Interviewer: The target is a phage protein from Lactiplantibacillus.

Target sequence: MSDVIKLEVPSDSMTFEIGDKSYTVSFADKSFAVFTDQYNDIKMAEVKLQQELHHRSVELTDKEAQLEKDMINEPMTALDHKKQILQRRYLRMYDDIQNKYKLEAKERFYQLLDGMFGKNAGKELYHTCNDSMVVFAKVVAQIMINVEQHTDISDYRDKYLQSITELRKNEQ

Starting minibinder sequence: MKFPFFFFFFKAEEIKEKLKRDGGDSDDSVRREIRLLRLLFEKMNNGSEESIKKLIRALRFFFNR

Modelled complex:
């Protein structure tokens, strides 16, 4: 008779209570790799947005400086008028860039949340957030912080717990 | 993971919406919005967590006093 040691395999999943509903994610290796990649895509898209907005802001500054040089002998009121035309054009351009990003970000959040929690989870959670991308982004970030803590090495966990404690103090 | 970096764009959007409601479409409002956006976009691109926290705090003072 051979000695047999039975080891109980713990369930490797995480359940979130959000609003009145529960959402469960599995940490099977393939699922974890997929939503980790999707989350990294979300982060990279925001970096690209930040770079584009900054580029356009520098571009406006350069165009304003060129106007000042071109109009050195013109009245200040004429210069100011042309600067305001540029400024209004760039405000519309910033709005267009940001609105495109918001629509794309919402779809990326849907894809991430649907992959983690099942079909239509993203749309459902967006409604729970009162159709607010600001609130929705905070919820997604909180989910991913907890996912990273759950899967993390214990030494690294202490660093993230400190960050979460500080964030909760600042959020009200 | 850096919370201020991930949330910063949507926090700036919230501030921008408040500014539009308060200022309307006057020439002074346009000029003020451009100054604020230039500062926001520069600090966002510089990217350090410390810089972003300072900017968020400054914007809260500007709008909330």
């Amino acid at each position: 008779m051979s000695d047999v040691i039975k080891l109980e395999v713990p369930s490797d999943s995480m359940t979130f209570e959000i609003g009145d509903k529960s959402y469960t994610v599995s940490f099977a290796d393939k699922s974890f790799a997929v939503f980790t990649d999707q989350y990294n895509d979300i982060k990279m898209a925001e970096v690209k947005l930040q770079q584009e907005l900054h580029h356009r802001s520098v571009e406006l500054t350069d165009k304003e400086a060129q106007l000042e040089k071109d109009m050195i002998n013109e009245p200040m009121t004429a210069l100011d008028h042309k600067k305001q035309i540029l400024q209004r054009r760039y405000l519309r351009m910033y709005d267009d860039i940001q609105n495109k990003y918001k629509l794309e970000a919402k779809e990326r959040f849907y894809q991430l949340l649907d992959g983690m929690f099942g079909k239509n989870a993203g749309k459902e959670l967006y409604h729970t957030c009162n159709d607010s991308m600001v609130v929705f982004a905070k919820v997604v970030a909180q989910i991913m912080i907890n996912v990273e803590q759950h899967t993390d090495i214990s030494d690294y966990r202490d660093k993230y717990l400190q960050s979460i404690t500080e964030l909760r103090k600042n959020e009200q | 993971m850096k919370f201020p970096f991930f949330f910063f764009f949507f926090k700036a959007e919230e501030i921008k919406e408040k500014l539009k409601r308060d200022g309307g479409d006057s020439d002074d409002s346009v000029r003020r919005e451009i100054r604020l956006l230039r500062l926001l976009f520069e600090k966002m691109n510089n990217g350090s967590e410390e810089s972003i926290k300072k900017l968020i705090r400054a914007l809260r003072f500007f709008f909330n006093r």

Designer: All structures and binding outcomes here are computer predictions, not measurements.

Interviewer: What do the binder substitutions F7->Q, N45->D and R60->L do?

Designer: Predicted binding is weaker, so the start remains the baseline. Neither design settles into a reliable pose, leaving no contacts to explain the difference.

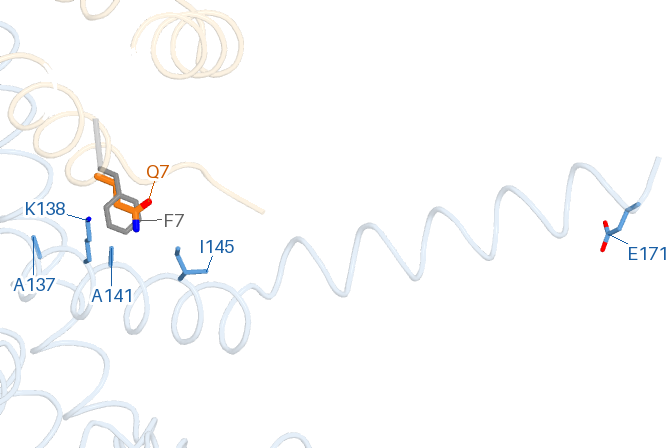
F7->Q near target A137, K138, A141 and I145, with the old side chain gray, the new one orange and target residues blue. Throughout, dashed lines are the polar contacts of just the one model drawn; a bond that most other predictions lack is treated as absent in the text.

Interviewer: What about F5->P?

Designer: Predicted affinity rises sharply, and this becomes the baseline. A well-defined pose appears, with P5 resting against target A141 and I145. Proline restricts the backbone, so it may hold this loop in a shape that fits.

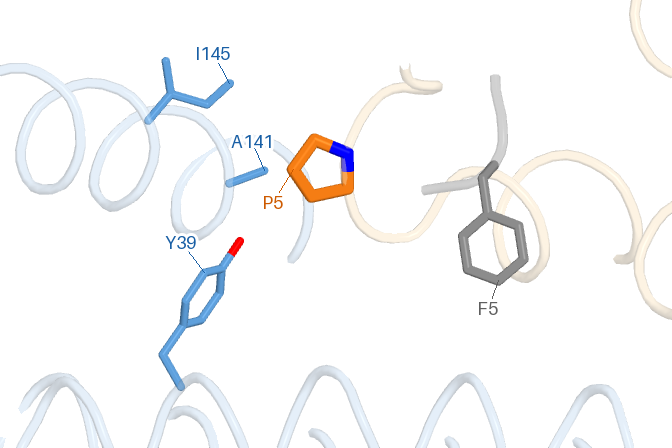
F5->P by target Y39, A141 and I145, with the old binder overlaid on the new pose.

Interviewer: And F8->H, S26->W and F41->H?

Designer: They are predicted to be very harmful, and the pose becomes uncertain. In the baseline, F8 in helix 1 covers target L49, Q50 and L53, while F41 in helix 2 meets target L53, S57 and Y94. Histidine may be too polar there, though loop residue S26, which grazes target R88, changes too.

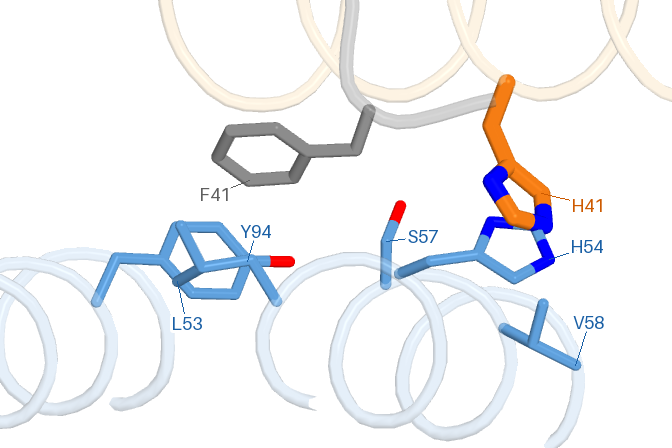
F41->H near target L53, H54, S57 and Y94, with the variant overlaid on the earlier pose.

Interviewer: How do R31->F, E33->L and L37->M fare?

Designer: Predicted binding is much weaker, with no dependable pose. Along baseline helix 2, R31 brushes target Q84 and Q87, E33 lies against target L91, and L37 against target Y94. These contacts don't single out a cause.

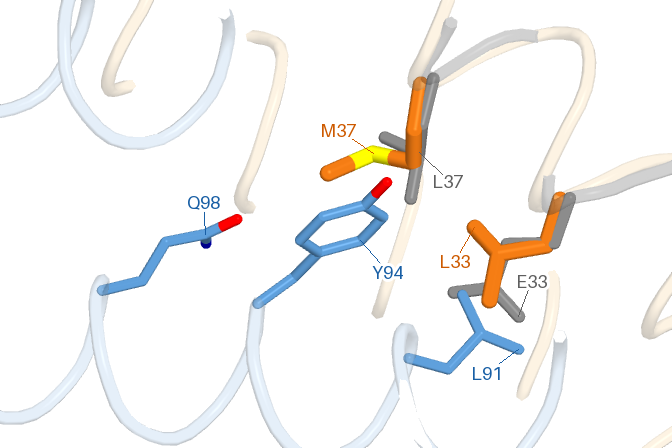
L37->M and E33->L near target L91, Y94 and Q98.

Interviewer: What happens with D25->W?

Designer: It is predicted to destabilize the complex severely. Loop residue D25 holds target R88 through a salt bridge and a backbone hydrogen bond. Tryptophan removes the charge and adds bulk, which plausibly explains why no clear pose survives.

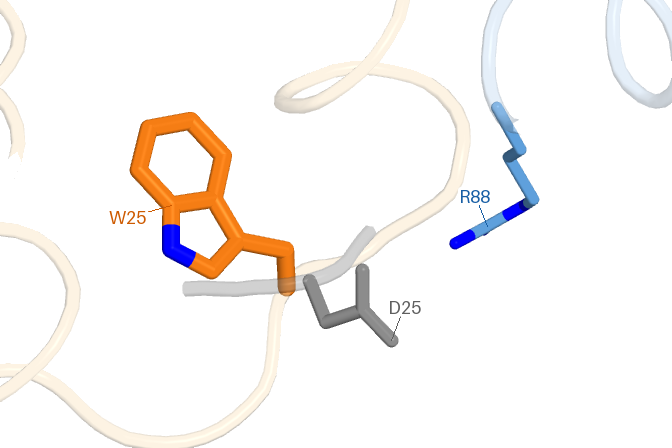
D25->W beside target R88.

Interviewer: And E13->V?

Designer: It is predicted to be neutral, and the baseline stays. E13, in helix 1, forms a salt bridge with target K102, whereas valine makes no lasting contact. That bridge seems dispensable here.

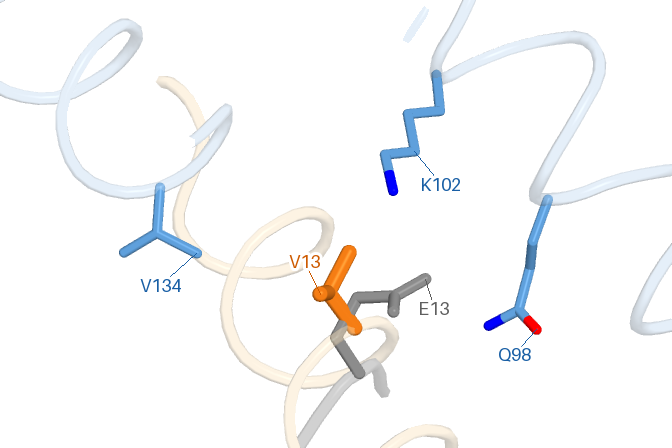
E13->V near target Q98, K102 and V134.

Interviewer: What comes of F6->Y with V30->L?

Designer: Predicted affinity falls steeply, and the pose is unresolved. Loop residue F6 nestles among target I42, E46, F109, A137 and A141, a largely nonpolar site that may resist a hydroxyl. Leucine could also crowd the spot where V30 meets target R88 and L91.

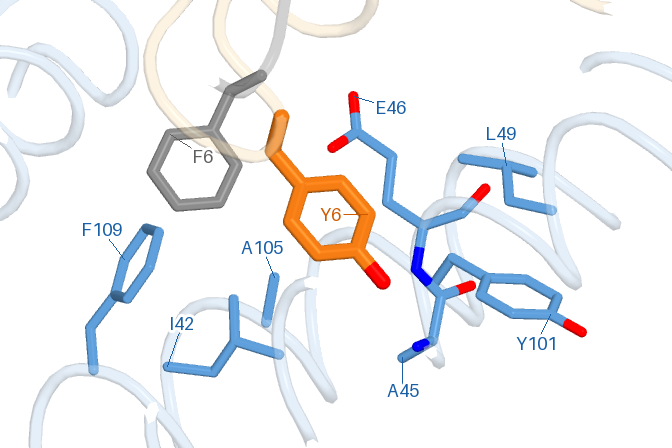
F6->Y among target I42, E46, L49, Y101 and F109.

Interviewer: Suppose F6->Y comes with P5->Y instead?

Designer: That pair is predicted to be strongly deleterious, again without a reliable pose. It removes the proline against target A141 and I145 that first brought a defined pose, so the tyrosine at position 6 can't be blamed alone.

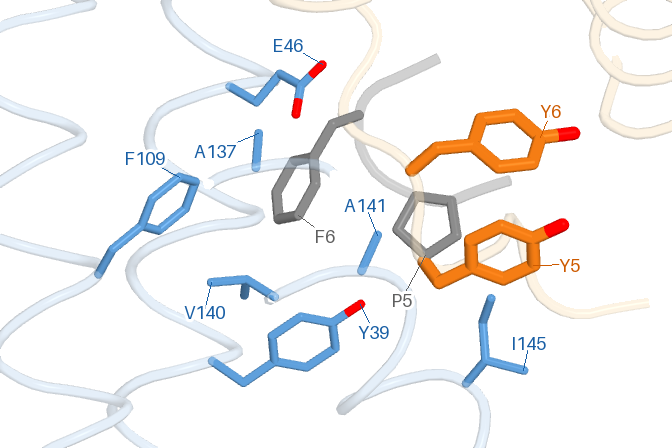
F6->Y and P5->Y near target Y39, F109, A141 and I145.

Interviewer: What about E33->A, L37->V and M44->R?

Designer: Predicted binding is weaker. A33 and V37 still reach target L91 and Y94, but R44 loses methionine's faint touch on target Q50. Binder F41 also leaves target S57 and Y94, suggesting that helix 2 sits less snugly.

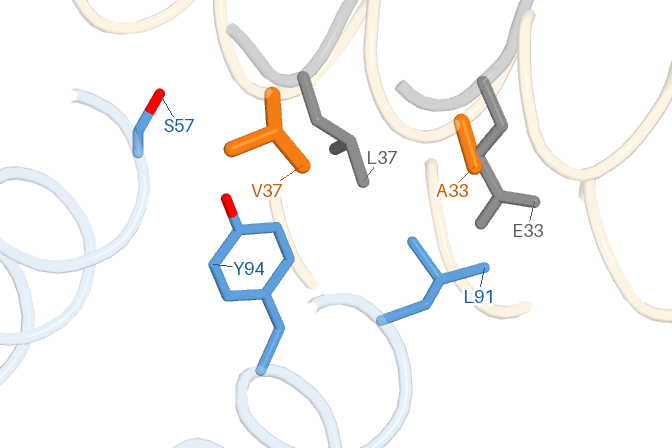
L37->V and E33->A near target S57, L91 and Y94.

Interviewer: And F6->I with F10->Y?

Designer: The pair is predicted to be harmful, and the pose is in doubt. Isoleucine may underfill the F6 site, or tyrosine's hydroxyl may suit target V134 and A137 poorly, where F10 sits in helix 1.

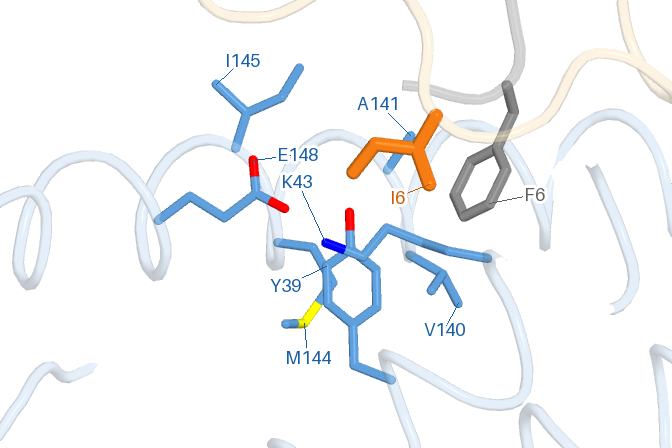
F6->I near target Y39, V140, A141 and I145.

Interviewer: How do A12->L and F41->L fare?

Designer: Predicted binding is stronger, and both enter the baseline. A12, in helix 1, only skims target Q98, while leucine reaches target L49 and L53 too, probably filling empty space. L41 keeps target L53 and trades S57 and Y94 for H54. Either substitution could be responsible.

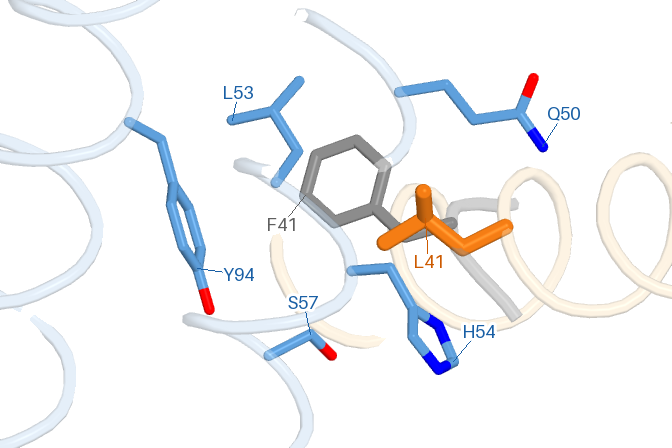
F41->L near target Q50, L53, H54, S57 and Y94.

Interviewer: What do F9->L, F10->W and L41->T do?

Designer: Predicted affinity drops sharply, and the pose shifts. In helix 1, L9 gives up phenylalanine's packing with target Y101, M133, V134 and A137, and W10 moves toward target K102 and M133. T41 keeps leucine's partners. Shrinking one ring position while enlarging its neighbor may push the helix out of place.

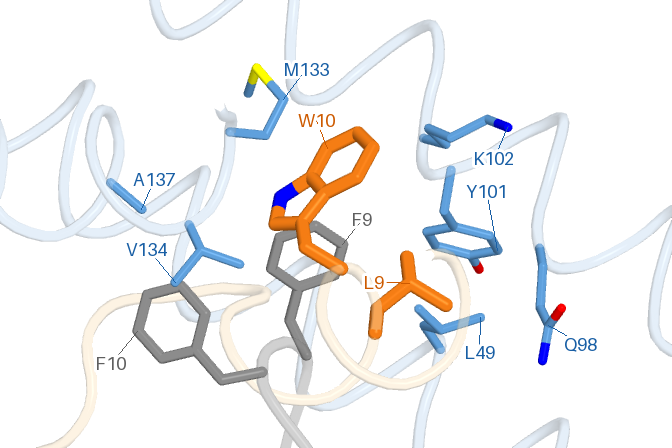
F9->L and F10->W near target Y101, K102, M133, V134 and A137.

Interviewer: And E13->I?

Designer: It is predicted to be very harmful. The salt bridge to target K102 goes, isoleucine hardly reaches target V134, and binder F9 leaves target M133 and V134 as the pose moves. Valine lost that bridge harmlessly on an earlier baseline, so the shift may matter more than the charge.

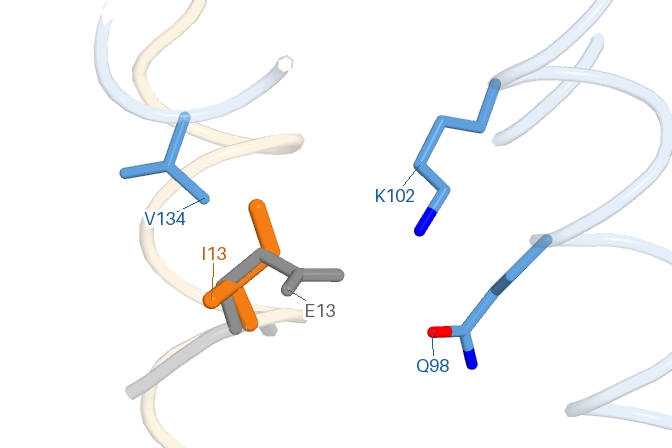
E13->I near target Q98, K102 and V134.

Interviewer: What about F8->Y?

Designer: Predicted binding is far weaker, with no clear pose. F8 lies against target E46, L49, Q50 and L53, and its backbone hydrogen-bonds to E46. Only a hydroxyl is added, suggesting the site lacks room or a partner for a polar group.

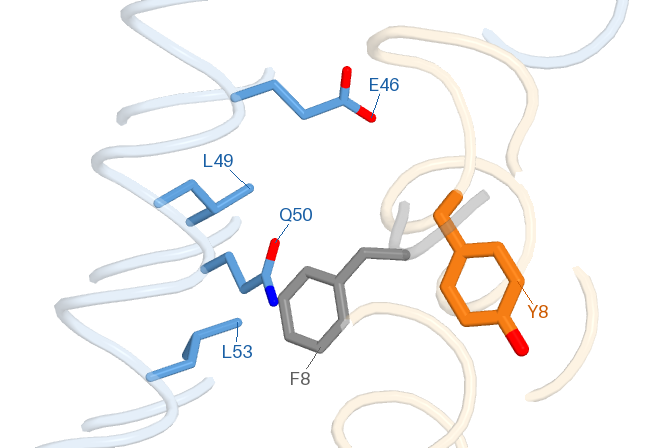
F8->Y among target E46, L49, Q50 and L53.

Interviewer: What comes of F10->I, E33->R and F61->E?

Designer: Together they are predicted to stabilize the complex, and all join the baseline. R33 keeps the contact with target L91 and adds a salt bridge to target D95, whose charge could have repelled glutamate. I10 stays on target A137 and K138, while binder E14 gains a bridge to K138. Position 61, in helix 3, remains off the interface. The credit can't be divided.

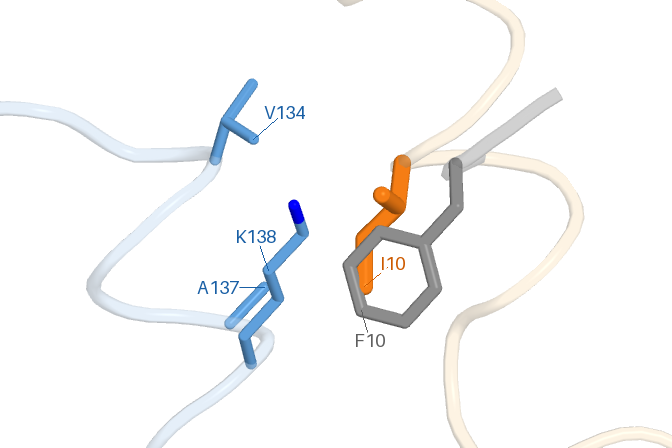
F10->I beside target V134, A137 and K138.

Interviewer: And E13->I, E14->S and L37->I?

Designer: Predicted affinity falls. I13 lies against target Q98, K102 and V134 but cannot make glutamate's polar bonds, and S14 loses the bridge to target K138. I37 still meets target Y94. Removing both neighboring acids may cost too much beside those lysines.

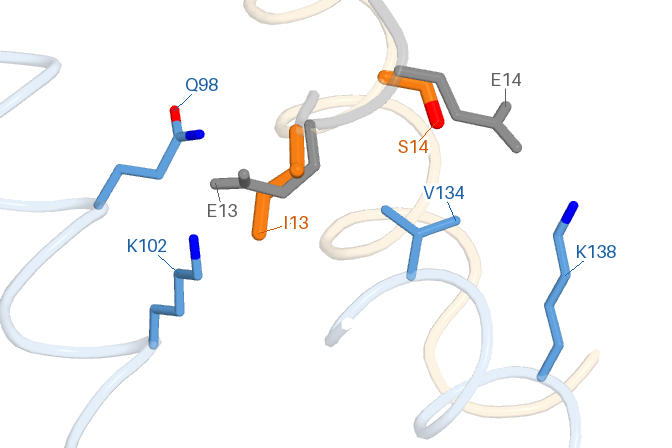
E13->I and E14->S near target Q98, K102, V134 and K138.

Interviewer: How about L37->F with L41->I?

Designer: They are predicted to be deleterious, despite wider contact: F37 adds target Q98 to Y94, and I41 adds target L53 to H54. Binder K16 loses its salt bridge to target D95, which may outweigh the extra packing.

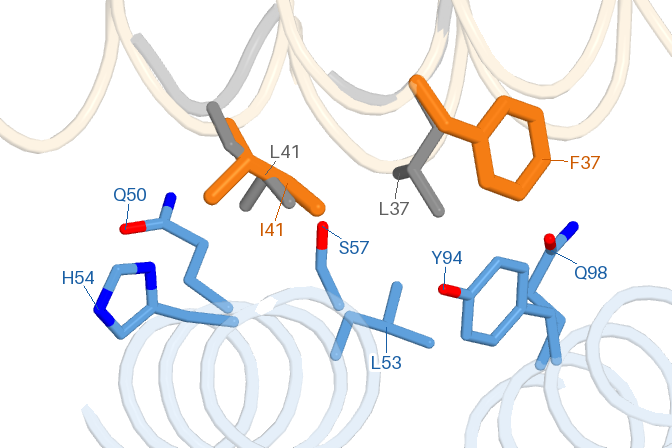
L41->I and L37->F near target L53, H54, Y94 and Q98.

Interviewer: What do E13->I, K43->A and N45->L do?

Designer: Predicted binding is stronger, making this the baseline. L45, in helix 2, reaches target H54, which asparagine does not steadily touch. Position 43 stays off the target, and I13 keeps only target V134. The new nonpolar contact may help, but none of these is isolated on this baseline, and E13->I evidently depends on its surroundings.

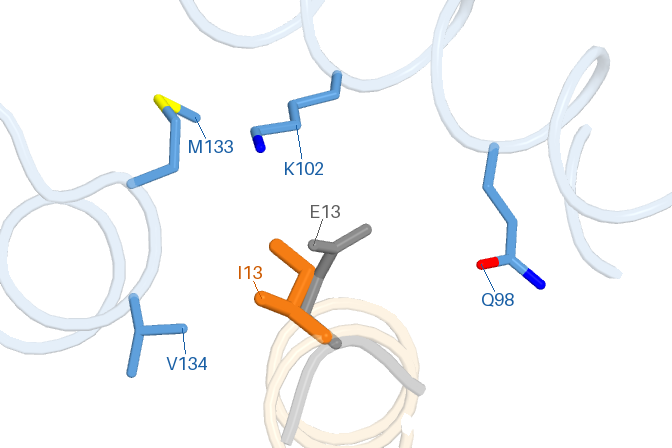
E13->I near target Q98, K102, M133 and V134.

Interviewer: And K16->Q, D27->P and L40->I?

Designer: Predicted affinity falls. Q16, in helix 1, replaces a salt bridge to target D95 with hydrogen bonds to D95 and N99. P27, in helix 2, keeps target Q84 but loses the bridge to R88. Position 40 makes no steady contact either way. The lost charge pairs are a plausible cause.

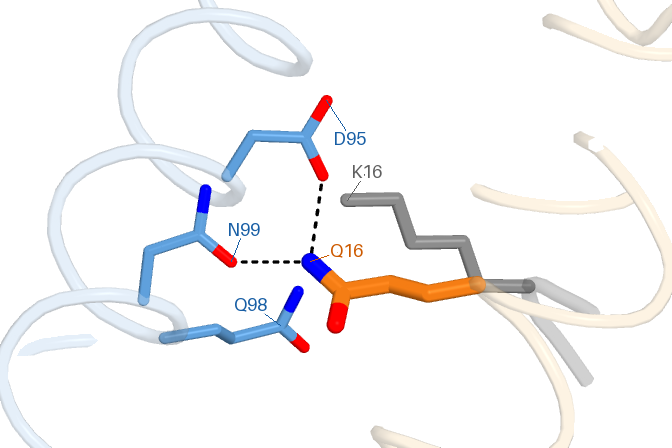
K16->Q near target D95, Q98 and N99.

Interviewer: Which design comes out best?

Designer: The baseline carrying F5->P, F10->I, A12->L, E13->I, E33->R, F41->L, K43->A, N45->L and F61->E. It has a well-defined pose and far stronger predicted binding than the start.

Final sequence: MKFPPFFFFIKLIEIKEKLKRDGGDSDDSVRRRIRLLRLLLEAMLNGSEESIKKLIRALREFFNR

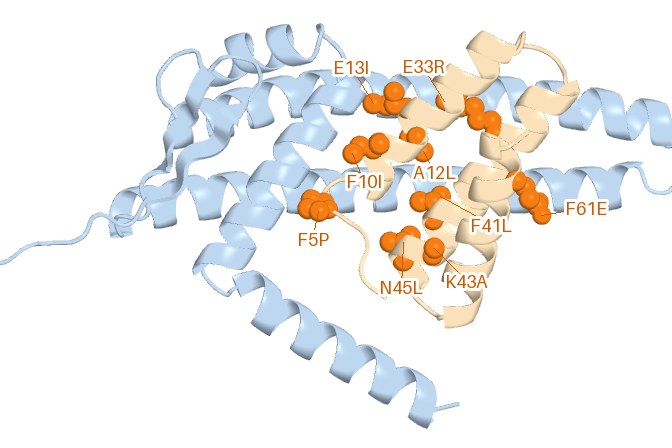
The final complex, target pale blue and binder pale orange, with side chains that differ from the start as orange spheres.

Interviewer: So what does this target want from a binder?

Designer: The predictions favor proline at binder position 5, against target A141 and I145, followed by phenylalanines: F6 at target I42 and F109, F8 at target L49 and L53, and F9 at target Y101 and M133. Aliphatic side chains at binder positions 10, 12, 30, 34, 37, 41 and 45 extend the packing along the target's helices.

They also favor complementary charges: binder E14 by target K138, binder K16 and R33 by target D95, binder D25 and D27 by target R88, and binder R38 by target E64. Position 13 depends on context.

The clearest things to avoid are a hydroxyl on the ring at position 8 and tryptophan in place of D25. Replacing F6, F9 or L37 also looks unfavorable, though that evidence comes only from combined substitutions.